The target, a prefoldin subunit from Pristionchus or possibly one domain of it: MEKFECYVRERLLPDKLNAQKAVDELVTEMREYQSLLVTIDTIVDNELREMETRVNMGNNMFMTANVEDTSRVIVKMLDGLFVSLPIERAREFIPKRIEILQTRISHLEIKMCEIQATIDKMLASINQFQSIQQ

The starting design, an 84-residue helical minibinder: MSDDVEDLLELIEATLVRMARKFEKNEDGPGDLEEFKADFKEFLDFLKKSAPDDPEFNDELDEFDLDLDFFFDHLEEIKKKRKR

Predicted complex (target, then binder):
């Protein structure tokens, strides 16, 4: 019985804790991508309003035909690389990244449930043996 | 065993980061980016077939696969801006 208690304390509980830490990091990363997507949508809306205003005021206004470089967004990839993407590519990348992060979270949560089920079984066995000895 | 593969993935990632920085500084890079990308994609496919049934590892490979697509598109864009 001491072997079961030691295994739970020194192997299973740390493994569960490590999986939870990984989930917390992935949730934080996913929320950052969601916030970035909101920021991208805001940039697109503002650019559309600015262009529409310049065209509508065309009597004494000129269009700067070459100034559209505000449509780039920096995204993190490959665990440490910051890449400047055109906003259209970033709007393609971010939802795909979020989907992968959600899948990773789901797999880790399943792992945590399996660890907890094993802990529960071992503790139940310990309680049975202790009952018998009294 | 999975530690060796994770170490290899970290090495690949570091190599790609160094490539990106060299391209940004207008230094040496691979001559044929499409062939280089294809070699990495074949390697990822090999890892998926060789790996045991490990969902966490496969998720990391899918993440690499996504990042590689957009990373190499970025390198092609830099390469085109250098040449007229």
């Amino acid at each position: 019985m001491e072997k079961f208690e030691c295994y739970v304390r020194e192997r299973l509980l740390p493994d569960k804790l490590n999986a939870q830490k990984a989930v917390d990091e992935l949730v934080t990363e996913m929320r950052e991508y969601q916030s970035l997507l909101v920021t991208i949508d805001t940039i697109v809306d503002n650019e559309l309003r600015e262009m529409e205003t310049r065209v509508n005021m065309g009597n004494n206004m000129f269009m700067t035909a070459n100034v559209e470089d505000t449509s780039r967004v920096i995204v993190k990839m490959l665990d440490g690389l910051f890449v400047s993407l055109p906003i259209e590519r970033a709007r393609e990348f971010i939802p795909k990244r979020i989907e992968i992060l959600q899948t990773r979270i789901s797999h880790l949560e399943i792992k945590m449930c399996e660890i907890q089920a094993t802990i529960d079984k071992m503790l139940a066995s310990i309680n049975q043996f202790q009952s018998i000895q009294q | 065993m999975s530690d060796d593969v994770e170490d290899l993935l970290e090495l690949i990632e570091a190599t790609l980061v160094r490539m990106a920085r060299k391209f940004e500084k207008n230094e040496d890079g691979p001559g044929d980016l499409e062939e280089f990308k294809a070699d990495f994609k074949e390697f990822l496919d090999f890892l998926k077939k060789s790996a045991p049934d490990d969902p966490e590892f496969n998720d990391e490979l899918d993440e690499f696969d996504l990042d590689l697509d957009f990373f190499f598109d970025h390198l092609e864009e830099i390469k085109k801006k250098r040449k007229r």

The site had two parts. Target strands and a loop presented the nonpolar Met77, Leu78, Leu81 and Val83, while a target helix presented Phe93 and Ile100 among the basic Arg89, Arg97, Arg104 and Lys111. Binder helix 3 spanned both parts, and helix 1 lay against the strands and loop. All structures and outcomes here were computed, so statements about binding describe the quality of a modelled interface and rest on no experiment. Each variant was made from the best binder so far, called the reference, and compared with it.

The variant E24Y/F70V had a strongly negative predicted effect. It could not be placed reliably on the target. Binder Glu24, in helix 1, had made no lasting contact, whereas Phe70, in helix 3, had rested against target Met77, Arg89, Glu92 and Phe93. Valine was plausibly too small to cover that patch.

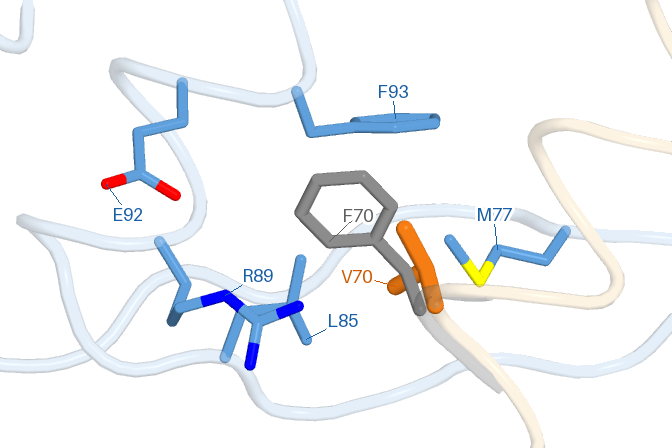
F70V beside target Met77, Arg89 and Phe93, with the old side chain gray, the new one orange and target residues blue. These views use one predicted model apiece and draw its polar contacts as dashes; the text counts only contacts that most of the models share.

With E13I/E60D/F70M/E77Q, computed binding went down. Binder Met70 touched target Val75, Met77 and Phe93 but no longer Arg89 or Glu92. Binder Ile13 gave up a hydrogen bond to the target's Asp79 backbone, and Gln77 a salt bridge to target Arg72. A new bridge from binder Asp60 to target Arg104 apparently did not compensate.

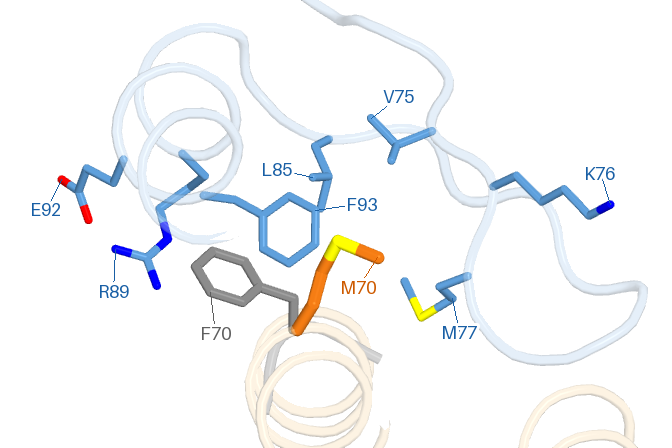
F70M among target Val75, Met77, Arg89 and Phe93.

E13A/E60D/E63L/F70K was far inferior by the score, and its placement was uncertain. Leucine could not reproduce the salt bridges from binder Glu63 to target Arg97 and Arg104, and lysine at 70 would have brought positive charge near target Arg89. Either could have contributed.

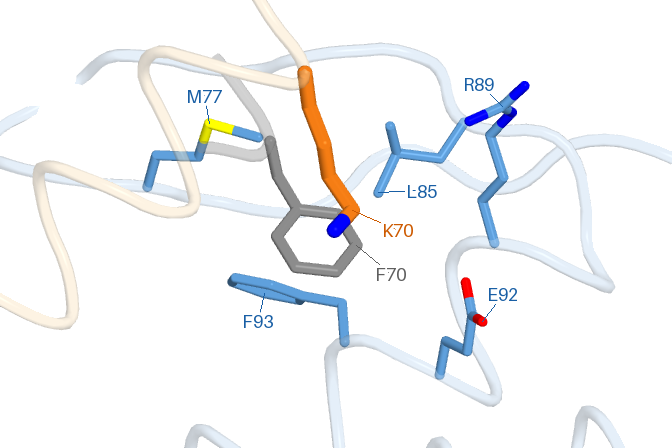
F70K near target Met77, Arg89, Glu92 and Phe93.

Computed binding fell steeply with L16Y/E60P/L66M/F70W, which also gave no trustworthy complex. Proline tends to disrupt helices, tryptophan may have been too bulky, and binder Leu66 had been nestled against target Phe93, Lys96, Arg97 and Ile100. These possible causes could not be separated.

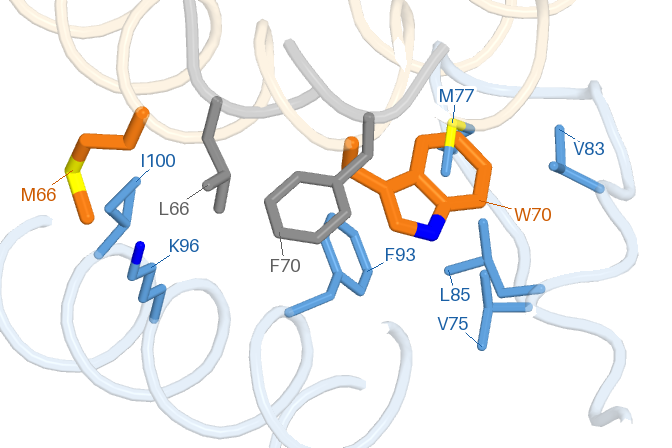
F70W and L66M near target Met77, Phe93 and Ile100, with the variant laid onto the earlier design's pose.

For E56Q/D59L, both in helix 3, the predicted effect was negative. Binder Glu56 had touched target Leu108 and paired with Lys111, and glutamine did neither. Binder Leu59 lay against target Thr103, Arg104 and His107 but lacked aspartate's hydrogen bond to the histidine. Removing acids probably suited this basic stretch poorly.

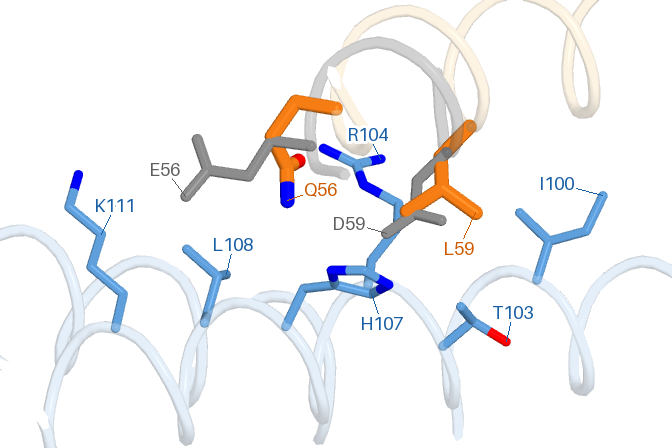
D59L and E56Q facing target Arg104, His107, Leu108 and Lys111.

E13D/H74Y left computed binding about level, and the starting design remained the reference. The shorter acid at binder position 13 still hydrogen-bonded to the target's Asp79 backbone, and tyrosine at 74, in helix 3, leaned on target Val83 as histidine had.

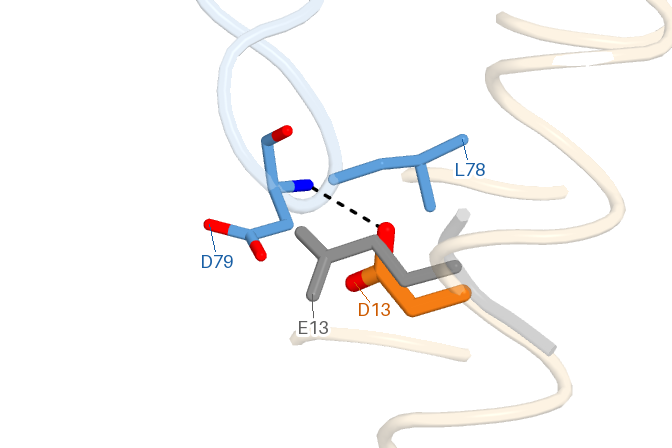
E13D beside target Leu78 and Asp79.

The variant L16I/D59N was inferior by the score. Binder Ile16 only grazed target Leu78, which leucine had contacted properly. Binder Asn59 kept the hydrogen bond to target His107 but offered no negative charge to neighbouring Arg104. Looser packing, lost charge or both may have mattered.

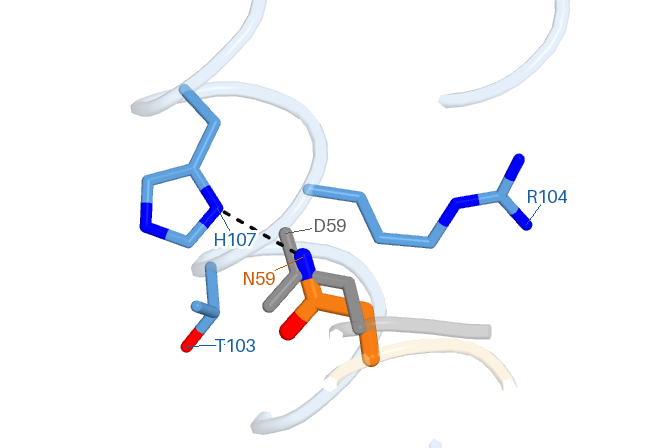
D59N with target Thr103, Arg104 and His107.

With D67I/H74Y, computed binding went up, and this variant became the reference. Binder Asp67, in helix 3, had formed a salt bridge with target Arg97 and a hydrogen bond to the Leu78 backbone. Isoleucine lost both but still lay against target Met77 and Leu78, perhaps avoiding the cost of stripping water from a charge beside nonpolar groups. Binder Tyr74 stayed on target Val83. Elsewhere, binder Arg21 gained a hydrogen bond to the target's Gly80 backbone, and Glu60 a salt bridge to target Arg104. The earlier neutral variant containing H74Y pointed toward D67I, without isolating it.

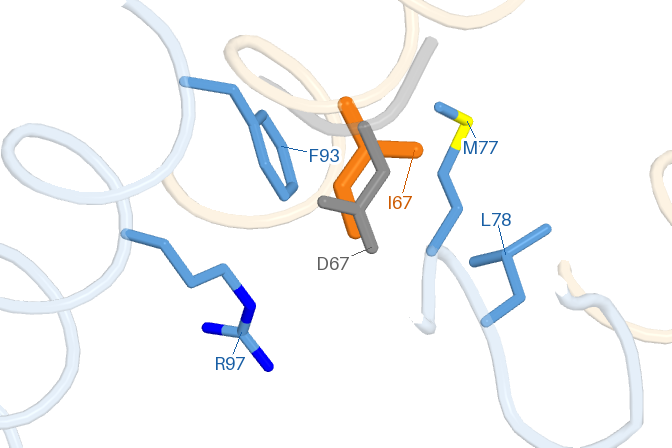
D67I among target Met77, Leu78, Phe93 and Arg97.

E60D/F70R had a large negative predicted effect. No dependable binding mode emerged. Aspartate preserved the charge at binder position 60, but arginine replaced an aromatic ring with a cation near target Arg89 and Phe93, which seemed the likelier problem.

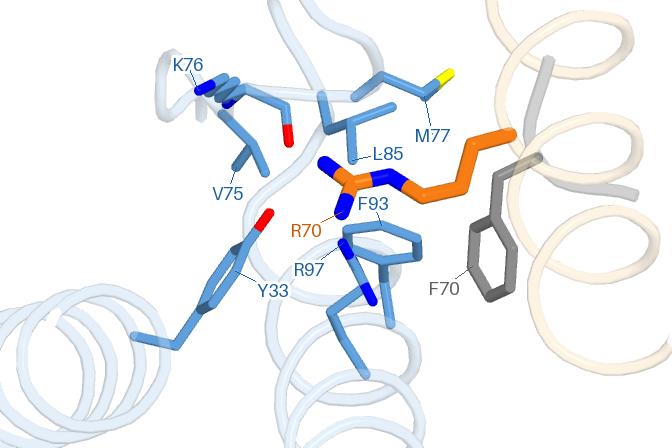
F70R near target Met77, Phe93 and Arg97, with the variant laid onto the earlier design's pose.

By the score, F64Y/I67Y roughly tied with the reference and was not kept. Binder Tyr64 stayed on target Leu78, while Tyr67 retained isoleucine's partners, reached target Phe93 and hydrogen-bonded to Arg97. Loss of the bridge between binder Glu60 and target Arg104 may have offset those gains.

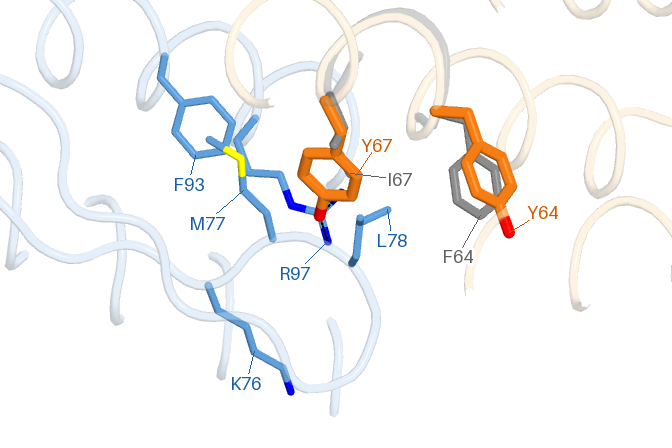
I67Y and F64Y beside target Met77, Leu78, Phe93 and Arg97.

The helix 1 charge reversals E13K/R21E had an essentially neutral predicted effect and were not carried forward. Binder Lys13 removed a like-charge pairing with target Asp79, but the hydrogen bonds to the target backbone at Asp79 and Gly80 disappeared, as did some helix 1 packing. Benefit and cost may have cancelled.

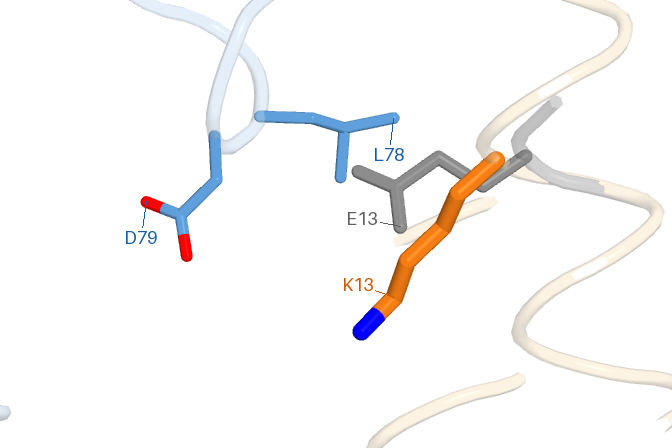
E13K next to target Leu78 and Asp79.

D59E/F71E sent computed binding sharply down. Binder Glu59 preserved both the charge and the hydrogen bond to target His107. Binder Phe71, in helix 3, had covered target Met77 and Leu81, whereas glutamate reached only Leu81. A carboxylate on this nonpolar surface was a plausible cause, although the longer acid at 59 could not be excluded.

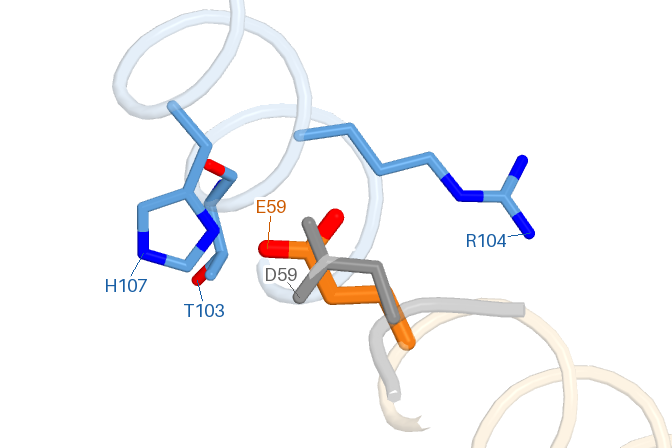
D59E facing target Thr103, Arg104 and His107.

T15R/A20N, in helix 1, was superior by the score and became the reference. Binder position 15 made no stable target contact before or after, and Asn20 touched target Leu81 as alanine had, so the local contacts did not explain the gain. The binder may have settled differently: its Phe71 now reached target Val83 and its Tyr74 target Ser84, while its Glu13 lost both the hydrogen bond and the like-charge contact with target Asp79.

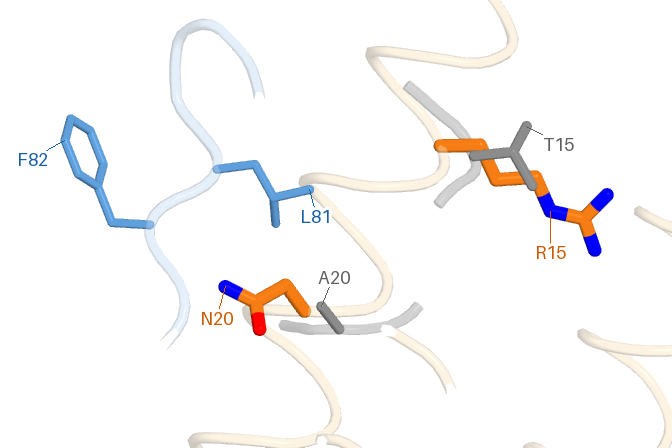
A20N and T15R with target Leu81 and Phe82.

Computed binding hardly moved with P55H/E63Q, so the reference stood. Binder His55 met target His107 as proline had. Binder Gln63 replaced the salt bridges to target Arg97 and Arg104 with hydrogen bonds, suggesting that a neutral polar partner could serve these arginines.

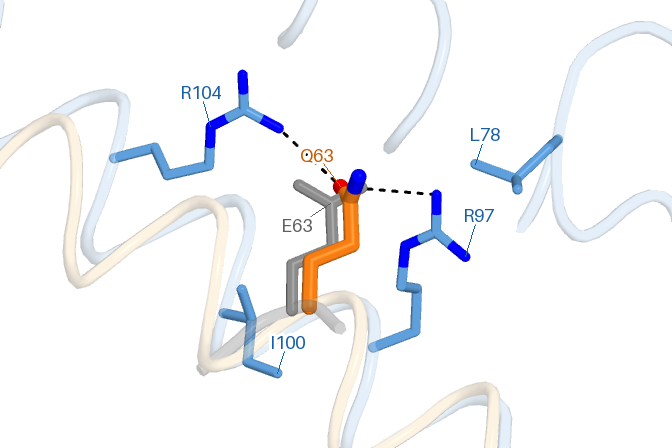
E63Q near target Arg97, Ile100 and Arg104.

The predicted effect of V17A/F70Q was strongly negative, and the binder found no convincing position. Its Val17 had touched target Gly80, and its Phe70 target Arg89, Glu92 and Phe93. Both swaps removed nonpolar surface, and glutamine was probably a poor substitute for the flat ring.

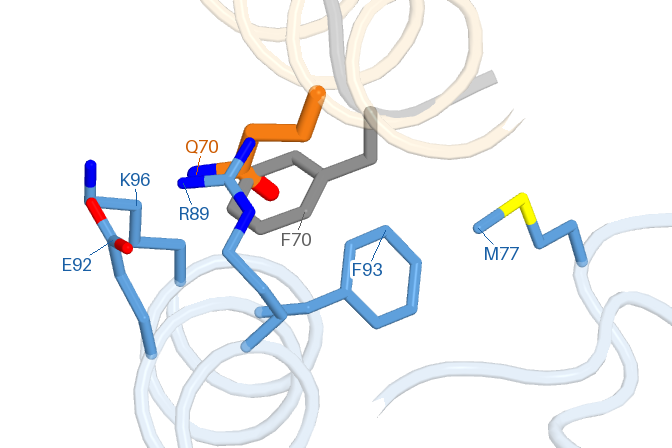
F70Q near target Arg89, Glu92 and Phe93, with the variant laid onto the earlier design's pose.

D69A/Y74F proved inferior by the score. Binder Asp69 had only brushed target Arg89, though its charge may have helped at a distance, and alanine made no lasting contact. Binder Phe74, lacking tyrosine's hydroxyl, held on to target Val83 but lost Ser84.

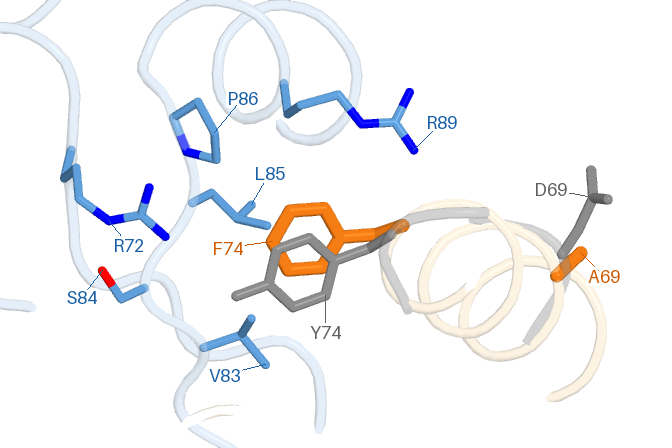
Y74F and D69A near target Val83, Ser84 and Arg89, with the old binder laid onto the new pose.

With E56L/Y74F, computed binding dropped. Binder Leu56 traded the salt bridge to target Lys111 for packing against His107 and Leu108. Binder Phe74 kept both target Val83 and Ser84 this time, so the lost bridge was a reasonable explanation, though the missing hydroxyl may also have counted.

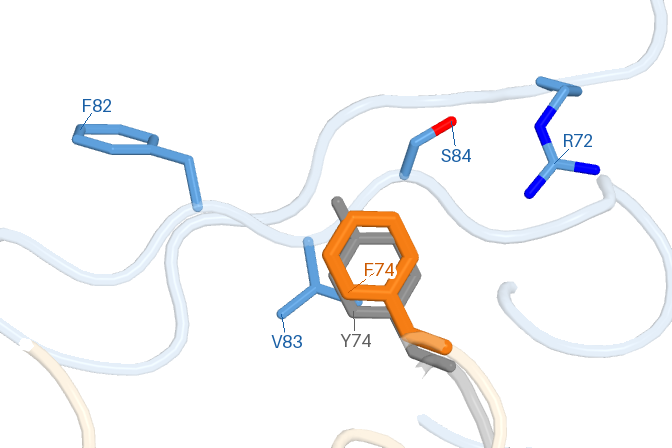
Y74F beside target Arg72, Val83 and Ser84.

D3E/K25A/F36L/E60L had a positive predicted effect and became the reference. Binder positions 3 and 25 in helix 1 and 36 in helix 2 had no persistent target contact before or after. Binder Leu60 gave up the salt bridge to target Arg104 and merely skimmed that residue, while binder Phe64 regained contact with target Leu78. The contacts offered no clear explanation, and no single swap could be credited.

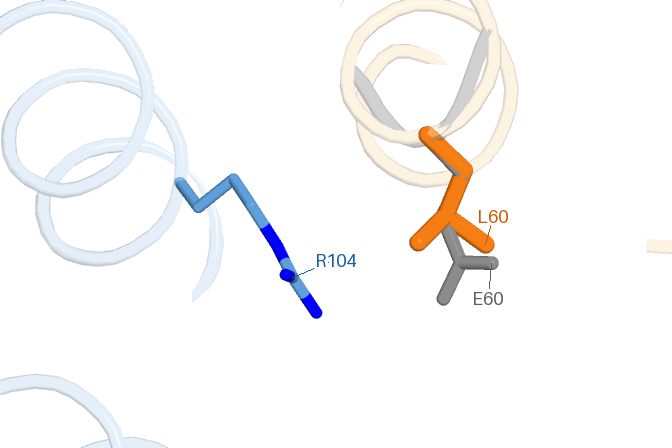
E60L next to target Arg104.

That variant was the best overall, far superior to the start by the score and with a confidently modelled interface. It carried D3E/T15R/A20N/K25A/F36L/E60L/D67I/H74Y.

Its sequence: MSEDVEDLLELIEARLVRMNRKFEANEDGPGDLEELKADFKEFLDFLKKSAPDDPEFNDLLDEFDLILDFFFDYLEEIKKKRKR

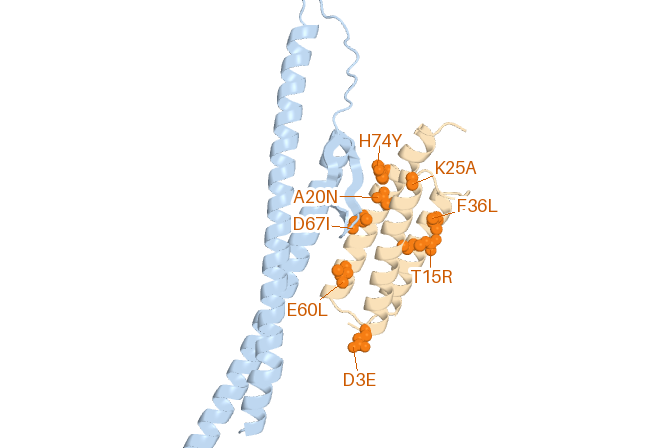
The whole final complex, with the target pale blue, the binder pale orange and side chains that differ from the start as orange spheres.

Taken together, the predictions favored a binder whose helix 3 carried a nonpolar centre with polar flanks. At the centre, binder Leu66 and Phe70 covered the target helix around Phe93, while binder Phe64, Ile67 and Phe71 covered target Met77, Leu78, Leu81 and Val83. Every variant replacing Phe70 lost ground, the one with methionine least, although each included other swaps. Position 67 accommodated isoleucine or tyrosine, and the best designs had tyrosine at 74, against target Val83 and Ser84.

On the flanks, the predictions favored keeping binder Glu56 and Asp59 opposite target Lys111, Arg104 and His107, with glutamate or glutamine at 63 for target Arg97 and Arg104. Binder Asp73 and Glu77 retained salt bridges to target Arg89 and Arg72, whereas the acid at 60 was dispensable and the helix 1 contacts were more adaptable. The changes to avoid, as far as these combined swaps showed, were replacing the phenylalanine at 70, putting an acid at 71, disturbing the acids at 56 and 59, and introducing proline within helix 3.